# Designing a minibinder against YigI

The target is the medium/long-chain acyl-CoA thioesterase YigI from Alphaproteobacteria.

Target sequence: MVVKEEGPSGFQQLLGYRLTEWTEGQAVLELDMDHKHTNRAGVLHGGVLATLIDTACGFAATFCPLPGRVRRVVTLSLTTNFTGQARHGTLRAVAKKTGGGSRIVFCQADVVDEHGKLIASGQGSFRYRSGSEHPEGVAL

Starting binder sequence: MYLIRLEKEKVSVYQVNGEPILKGSFPRDDRKMRRKVFRHARKYYDLIKSFDEEGNIVFRLRRKQ

In silico complex, binder last:
Amino acid sequence: MVVKEEGPSGFQQLLGYRLTEWTEGQAVLELDMDHKHTNRAGVLHGGVLATLIDTACGFAATFCPLPGRVRRVVTLSLTTNFTGQARHGTLRAVAKKTGGGSRIVFCQADVVDEHGKLIASGQGSFRYRSGSEHPEGVAL
Amino acid sequence: MYLIRLEKEKVSVYQVNGEPILKGSFPRDDRKMRRKVFRHARKYYDLIKSFDEEGNIVFRLRRKQ
Repeated sequence: MVVKEEGPSGFQQLLGYRLTEWTEGQAVLELDMDHKHTNRAGVLHGGVLATLIDTACGFAATFCPLPGRVRRVVTLSLTTNFTGQARHGTLRAVAKKTGGGSRIVFCQADVVDEHGKLIASGQGSFRYRSGSEHPEGVAL
Repeated sequence: MYLIRLEKEKVSVYQVNGEPILKGSFPRDDRKMRRKVFRHARKYYDLIKSFDEEGNIVFRLRRKQ
């Protein structure tokens, strides 16, 4: 049996965000804004913000530092408030697990710019895929 | 390939396919997590010890033959 290494998703490659911190129940993503992230007014697209919140929350829920093991979730719901605008610079999405049970987990995340200004905030509910409800996860 | 880096206050696990990608980190004094991670690593991988430029212990994890 061949165990495969899991790389970044196609969407991660397209958007260019990176995971910079990942601990139990917490995660931080960073994104350097580029033209492709903006709407016609040159403002950071709300869809990018929603993606950062969803993805950061997903990482916060799926901490698994065991080599060759992973945990996976599916997003059930996501609510995002767009509280500020950004036109350039580096964004940080900071997520934490906030509650839940064995199968369903709740997370929240804030996206801030380089100056600490809140650009968006949100929360979501997620369901663990089979086997991922366990901290040891499943094999790749 | 995976790397396990032991820093003064934390242990970090990376997946390396070119650039290192963080897989997770935890406090160095978390004995339960350290035991779990290394027990799992030794079960499936050969651990090759080295040191980074700051003197931190780094284990490279190679698939067992």

All structures and outcomes here are computed, not measured, with each change judged by how a model rates the predicted interface.

## The binder's periphery

Step 1. What happens with the binder replacements D46Y, in strand 4, and Q65R, at the chain's end, where neither original residue keeps contact with the target?

Result: The calculation favors the pair, and both are carried forward. The new side chains make no lasting target contact either, so the interface does not explain the gain.

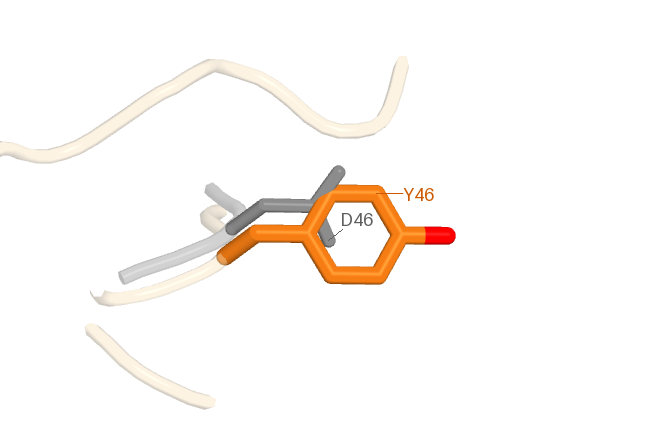
D46Y, with no target residue near enough to draw; close-ups show old side chains in gray, new ones in orange and target residues in blue. Only one of the repeated predictions is pictured each time, with dashes for its possible hydrogen bonds; some don't hold up in repeat predictions, and the text doesn't count them.

## Around the target's F63–R69 loop

Step 2. Binder Y2, in strand 1, lies against target P67 and G68 and hydrogen-bonds to the G68 backbone. Binder G24, in strand 3, grazes target W22, F63 and P65. How do Y2V and G24F fare?

Result: Predicted binding is much weaker, and the model cannot place the binder reliably. Valine lacks tyrosine's reach and hydroxyl, while phenylalanine may crowd the target; either could be responsible.

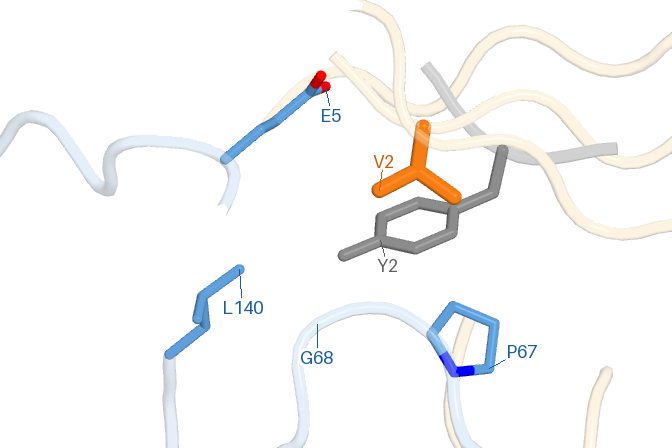
Y2V beside target E5, P67, G68 and L140.

Step 3. The binder's loop residue E9 has no regular target partner, and its M33, in helix 1, brushes target F63 and P65. What follows from E9D and M33L?

Result: The pair is strongly disfavored by the calculation. D9 still has no partner and L33 rests on target F63, while binder K36 leaves target L66. The helix may sit differently, but these small contact changes hardly explain so large a drop.

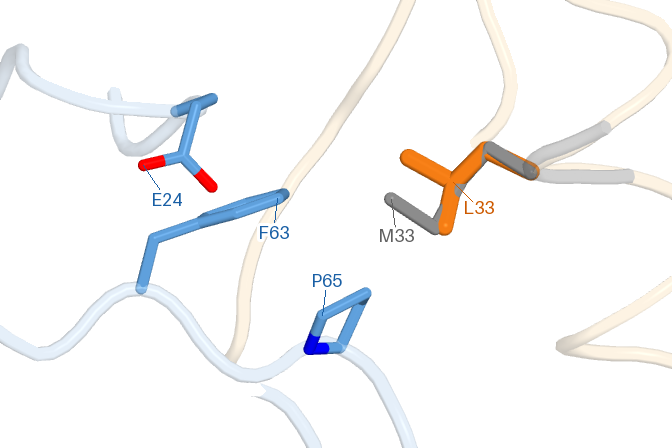
M33L with target E24, F63 and P65.

Step 4. Binder K23, in strand 3, lies along target P65, L66 and P67 and hydrogen-bonds to the backbone of C64, L66 and R69. Binder G24 and M33 skim the same loop, as does A41 of helix 1 at target P67. What about K23M, G24F, M33N and A41L together?

Result: They are predicted to diminish binding greatly, and no trustworthy binding geometry emerges. Added bulk at positions 24 and 41 may obstruct the loop, although four simultaneous replacements leave the cause open.

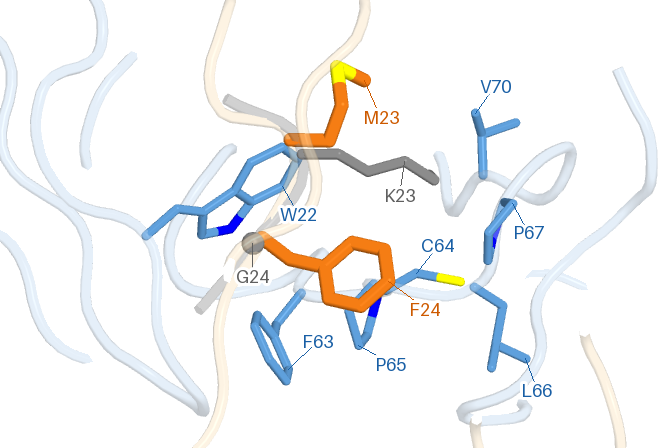
K23M and G24F overlaid on the earlier pose, near target W22, F63 through P67, and V70.

Step 5. Binder Y2 and L61, the latter in strand 5, both press on target P67. What do the flexible methionines of Y2M and L61M do there?

Result: Predicted binding is weaker. M2 still meets target P67 but loses the hydrogen bond to G68, and M61 has no stable contact. Binder M33, V37 and A41 gain contacts with the loop's prolines, while K23 and K36 give up some of their hold on the loop. The original pair probably cradles P67 better.

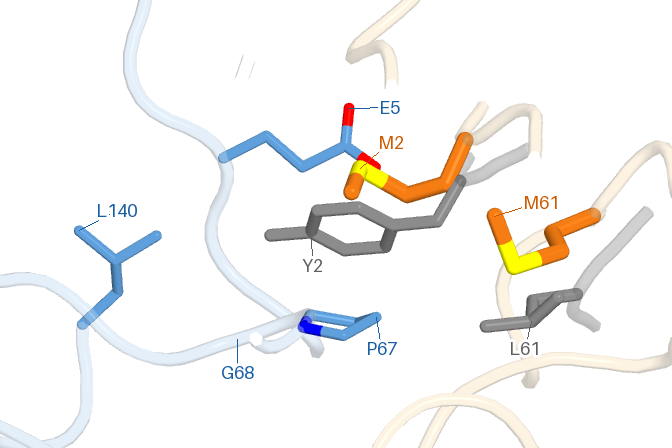
Y2M and L61M with target E5, P67, G68 and L140.

## Target E6 and its surroundings

Step 6. Binder Q15, in strand 2, touches target E6 and hydrogen-bonds to its backbone, while Y2 holds target P67 and G68. How does the calculation treat the positive charges of Y2R and Q15R?

Result: It strongly disfavors them, leaving the binder's position uncertain. Arginine can pair with glutamate, but any attraction to the target's nearby acids apparently fails to replace what the original side chains supply.

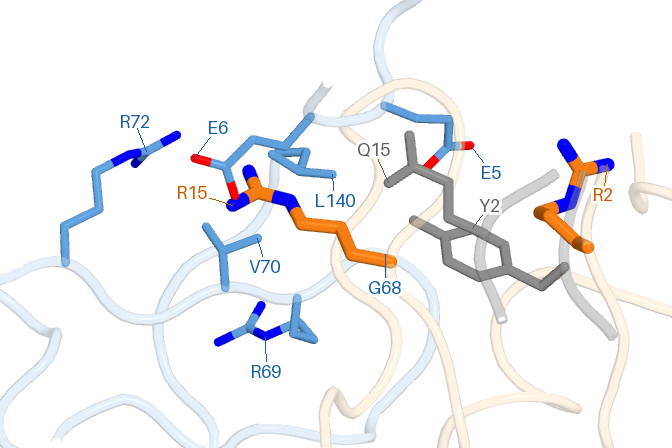
Y2R and Q15R overlaid on the earlier pose, with target residues including E5, E6, G68 and R69.

Step 7. Binder Q15 has its hydrogen bond to target E6, whereas Y44, in helix 1, has no consistent target contact. What comes of Q15M and Y44H?

Result: They are predicted to boost binding, and both join the best design so far. M15 lies against target E6 without the hydrogen bond. Binder Y2 and K23 now also touch E6, and Y2 hydrogen-bonds to it. This closer enclosure may explain the gain, though the histidine's share cannot be separated.

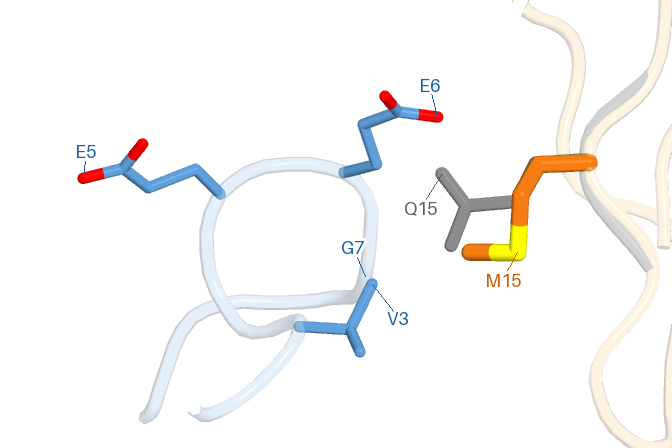
Q15M beside target V3, E5, E6 and G7.

Step 8. In binder strand 3, I21 grazes target E6, G7 and P8, while K23 touches E6 and P65 through P67 and bonds to the backbone of C64 and R69. Binder E7, in a loop, and R34, in the helix, lack regular partners. Where do E7M, I21Q, K23N and R34A lead?

Result: Predicted binding is about the same, and none is kept. Q21 settles on target P8, N23 makes only glancing contacts, and M7 and A34 stay unengaged. Binder Y2 and H40 each lose a hydrogen bond, but new contacts, including a salt bridge from binder R39 to target E136, may compensate.

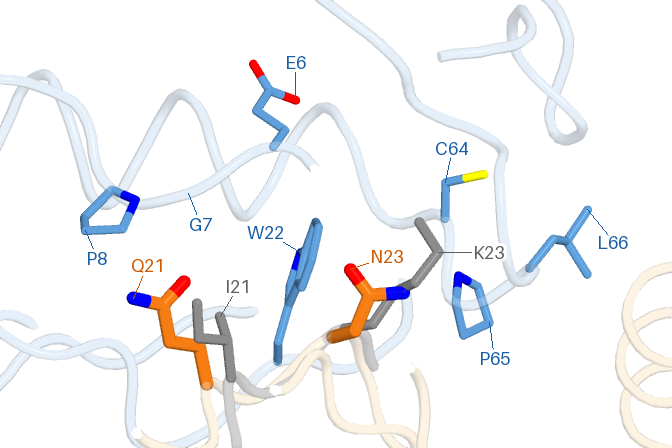
K23N and I21Q with target E6 through P8, W22, and C64 through L66.

Step 9. Binder M15 rests on target E6, and binder Y46 has no persistent contact. What if M15Q and Y46D restore the starting residues?

Result: Predicted binding is far weaker. Q15 regains its hydrogen bond to the target's backbone, but binder Y2 and K23 let go of E6, which suggests that methionine supports those contacts. D46 remains off the interface, so any cost of restoring it is unexplained.

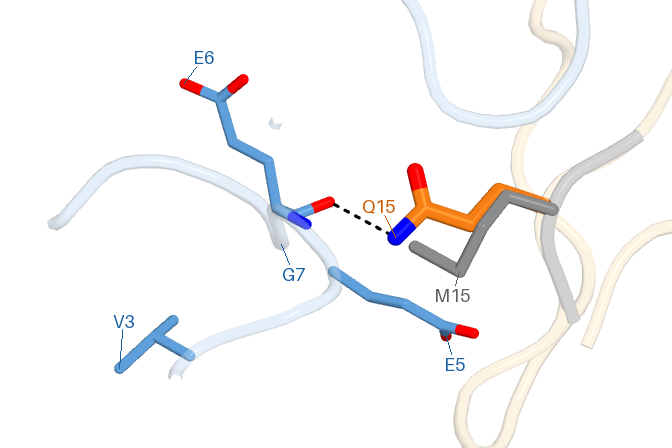
M15Q beside target V3, E5, E6 and G7.

## Binder strand 3 and target W22

Step 10. Binder G24 sits lightly against target W22, F63 and P65, and its neighbor S25 forms a backbone-to-backbone hydrogen bond with W22. What is the effect of G24R and S25A?

Result: The calculation heavily disfavors them and finds no dependable placement. Alanine retains the backbone groups needed for that bond, so the likelier problem is a long, charged arginine in a tight, nonpolar space.

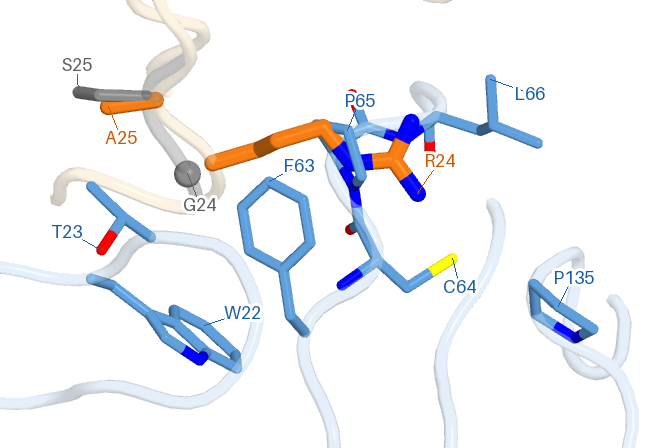
S25A and G24R overlaid on the earlier pose, with target residues including W22, T23, F63 and P65.

Step 11. With binder G24 next to target W22 and binder L61 against target P67, how do G24P and L61E perform?

Result: They are predicted to diminish binding sharply, and the modelled complex is too uncertain to read. Proline restricts the backbone and removes an amide hydrogen, which may distort strand 3. Glutamate may also be a poor partner for the nonpolar ring of target P67.

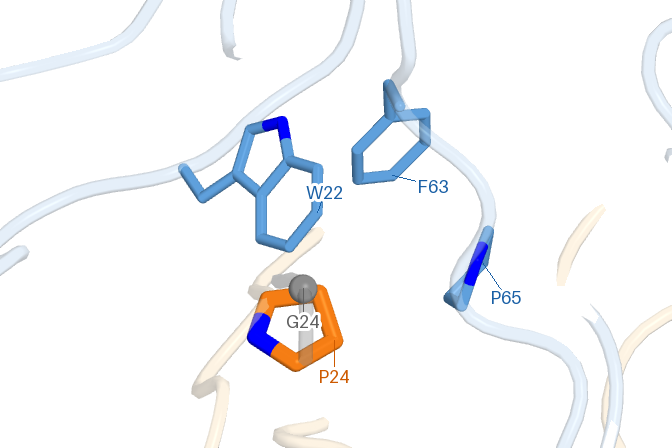
G24P overlaid on the earlier pose, facing target W22, F63 and P65.

Step 12. Binder K23 spans target E6 and the P65 loop, bonding to the backbone of C64 and R69. Further along strand 3, binder F26 leans on target P65. What do K23Y and F26Y change?

Result: Predicted binding holds level, and the best design so far stands. Y23 lies against target P65, L66 and R69 and keeps the bond to the R69 backbone, while binder Y26 and V37 lose touch with P65. Tyrosine seems able to cover part of lysine's role.

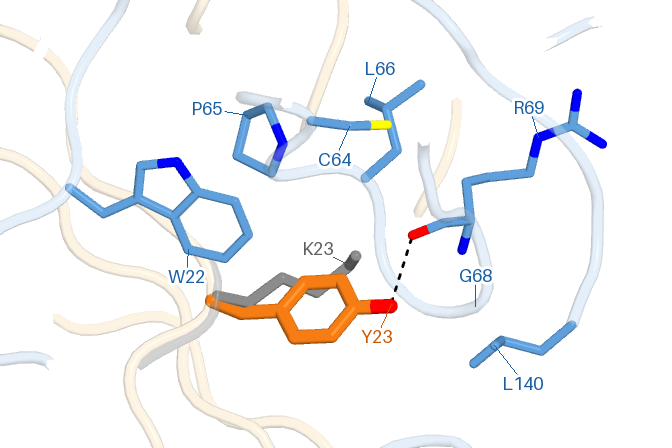
K23Y among target W22, C64, P65, L66, G68, R69 and L140.

Step 13. In binder strand 3, P20 has no regular partner, L22 touches target E21 and W22, and G24 skims W22, F63 and P65. Binder M33 just reaches the latter two. What happens with P20Y, L22R, G24A and M33L?

Result: Predicted binding is stronger, and all four are carried forward. The binder shifts, with Y20 lying on target G7, P8 and Q12, and R22 forming a salt bridge with target E6 while resting against W22 and F59. A24 nestles against target W22, F63 and P65, and L33 meets P65. Binder V13 gains contact with target P65 and binder K36 pairs with target E136, while Y2 and K23 release target E6.

Alanine's methyl plausibly fills a space too small for phenylalanine or arginine, but no single replacement can take the credit. M33L also appears in the disfavored step 3, so its effect may depend on its neighbors, or E9D may have caused that loss.

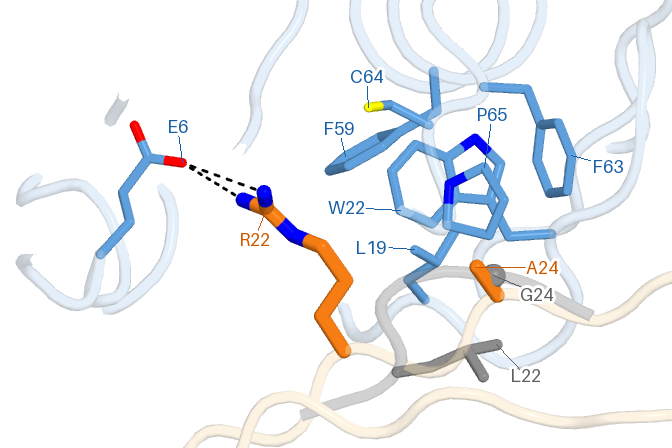
L22R and G24A with target E6, L19, W22, F59, F63, C64 and P65.

Step 14. Binder S25 bonds through its backbone to target W22, while K43, in helix 1, has no sustained target contact. How do S25T and the charge reversal K43E fare?

Result: The calculation shows no clear preference, and neither is adopted. T25 keeps the hydrogen bond, which needs no particular side-chain group, and E43 remains unengaged.

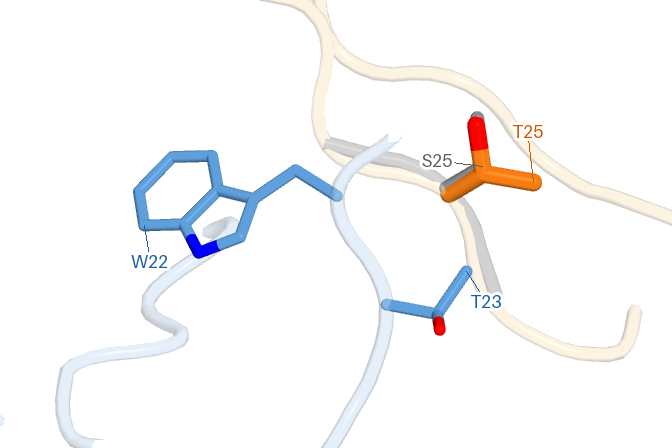
S25T next to target W22 and T23.

Step 15. What if S25T, at that same backbone link to target W22, comes with D29S, at a binder loop position without a regular partner?

Result: Predicted binding is again essentially unchanged, and the pair is set aside. The backbone bond persists and S29 gains no contact. Serine and threonine appear interchangeable at position 25.

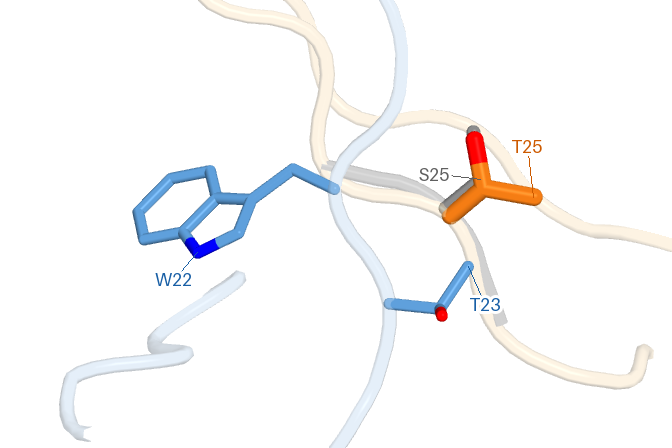
S25T in this variant, with target W22 and T23.

Step 16. Binder Y20 covers target G7, P8 and Q12, A24 meets target W22, F63 and P65, L33 touches target P65, and H44 now rests on target V3. What follows from the reversions Y20P, A24G, L33M and H44Y?

Result: Predicted binding is much weaker, with no reliable arrangement of the two chains. Losing the tyrosine ring and alanine methyl probably removes useful packing, though the helix replacements may also matter. Binder R22 remains, so it is evidently not enough to hold the modelled interface.

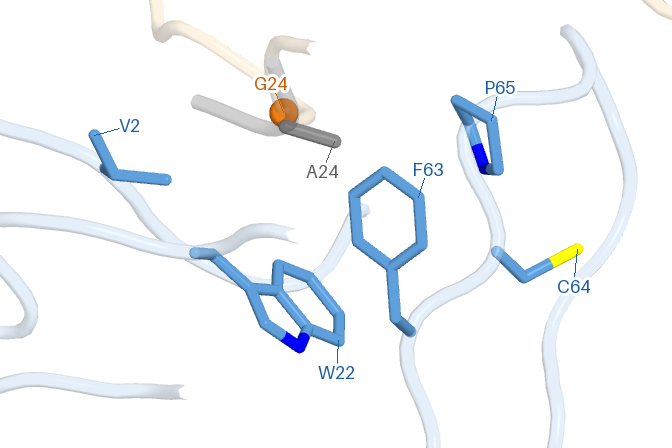
A24G with target V2, W22, F63, C64 and P65.

## The interface as a whole

The best design overall comes from step 13, and the calculation favors it far above the start. It carries Q15M, P20Y, L22R, G24A, M33L, Y44H, D46Y and Q65R.

Final binder sequence: MYLIRLEKEKVSVYMVNGEYIRKASFPRDDRKLRRKVFRHARKHYYLIKSFDEEGNIVFRLRRKR

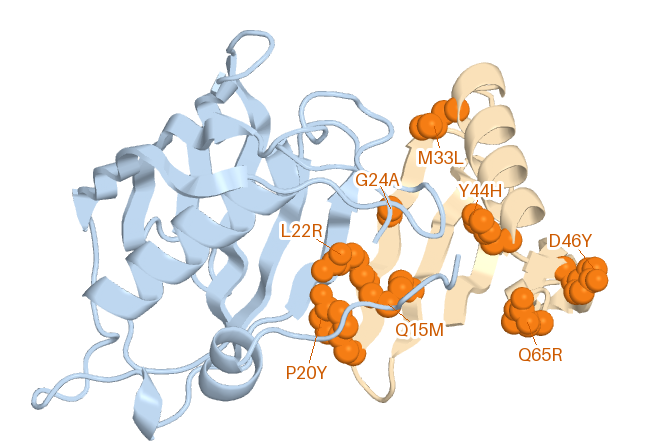
The final complex, with the target in pale blue, the binder in pale orange and side chains that differ from the start as orange spheres.

The predictions favor a binder that surrounds the target's P65–P67 stretch with nonpolar and aromatic side chains. Binder V13, F26, L33 and V37 gather around target P65, while binder Y2 and L61 hold target P67, with Y2 also bonding to the G68 backbone.

Along binder strand 3, they favor a combination of an aromatic residue at 20, an arginine at 22 that reaches target E6, and a small alanine at 24. Position 25 bonds to target W22 through its backbone and accepts serine or threonine, and position 23 tolerates asparagine or tyrosine in the combinations tried. Around this core, binder M15 meets target E6, H44 meets target V3, and the positive K36 and R39 pair with target E136. Binder Y46 and R65 are favored together for reasons the contacts do not reveal.

The predictions argue against bulky residues or proline at binder position 24, against replacing Y2 or L61, and against undoing the favored replacements in groups. Every step changes several residues, so each preference for a single position remains an inference.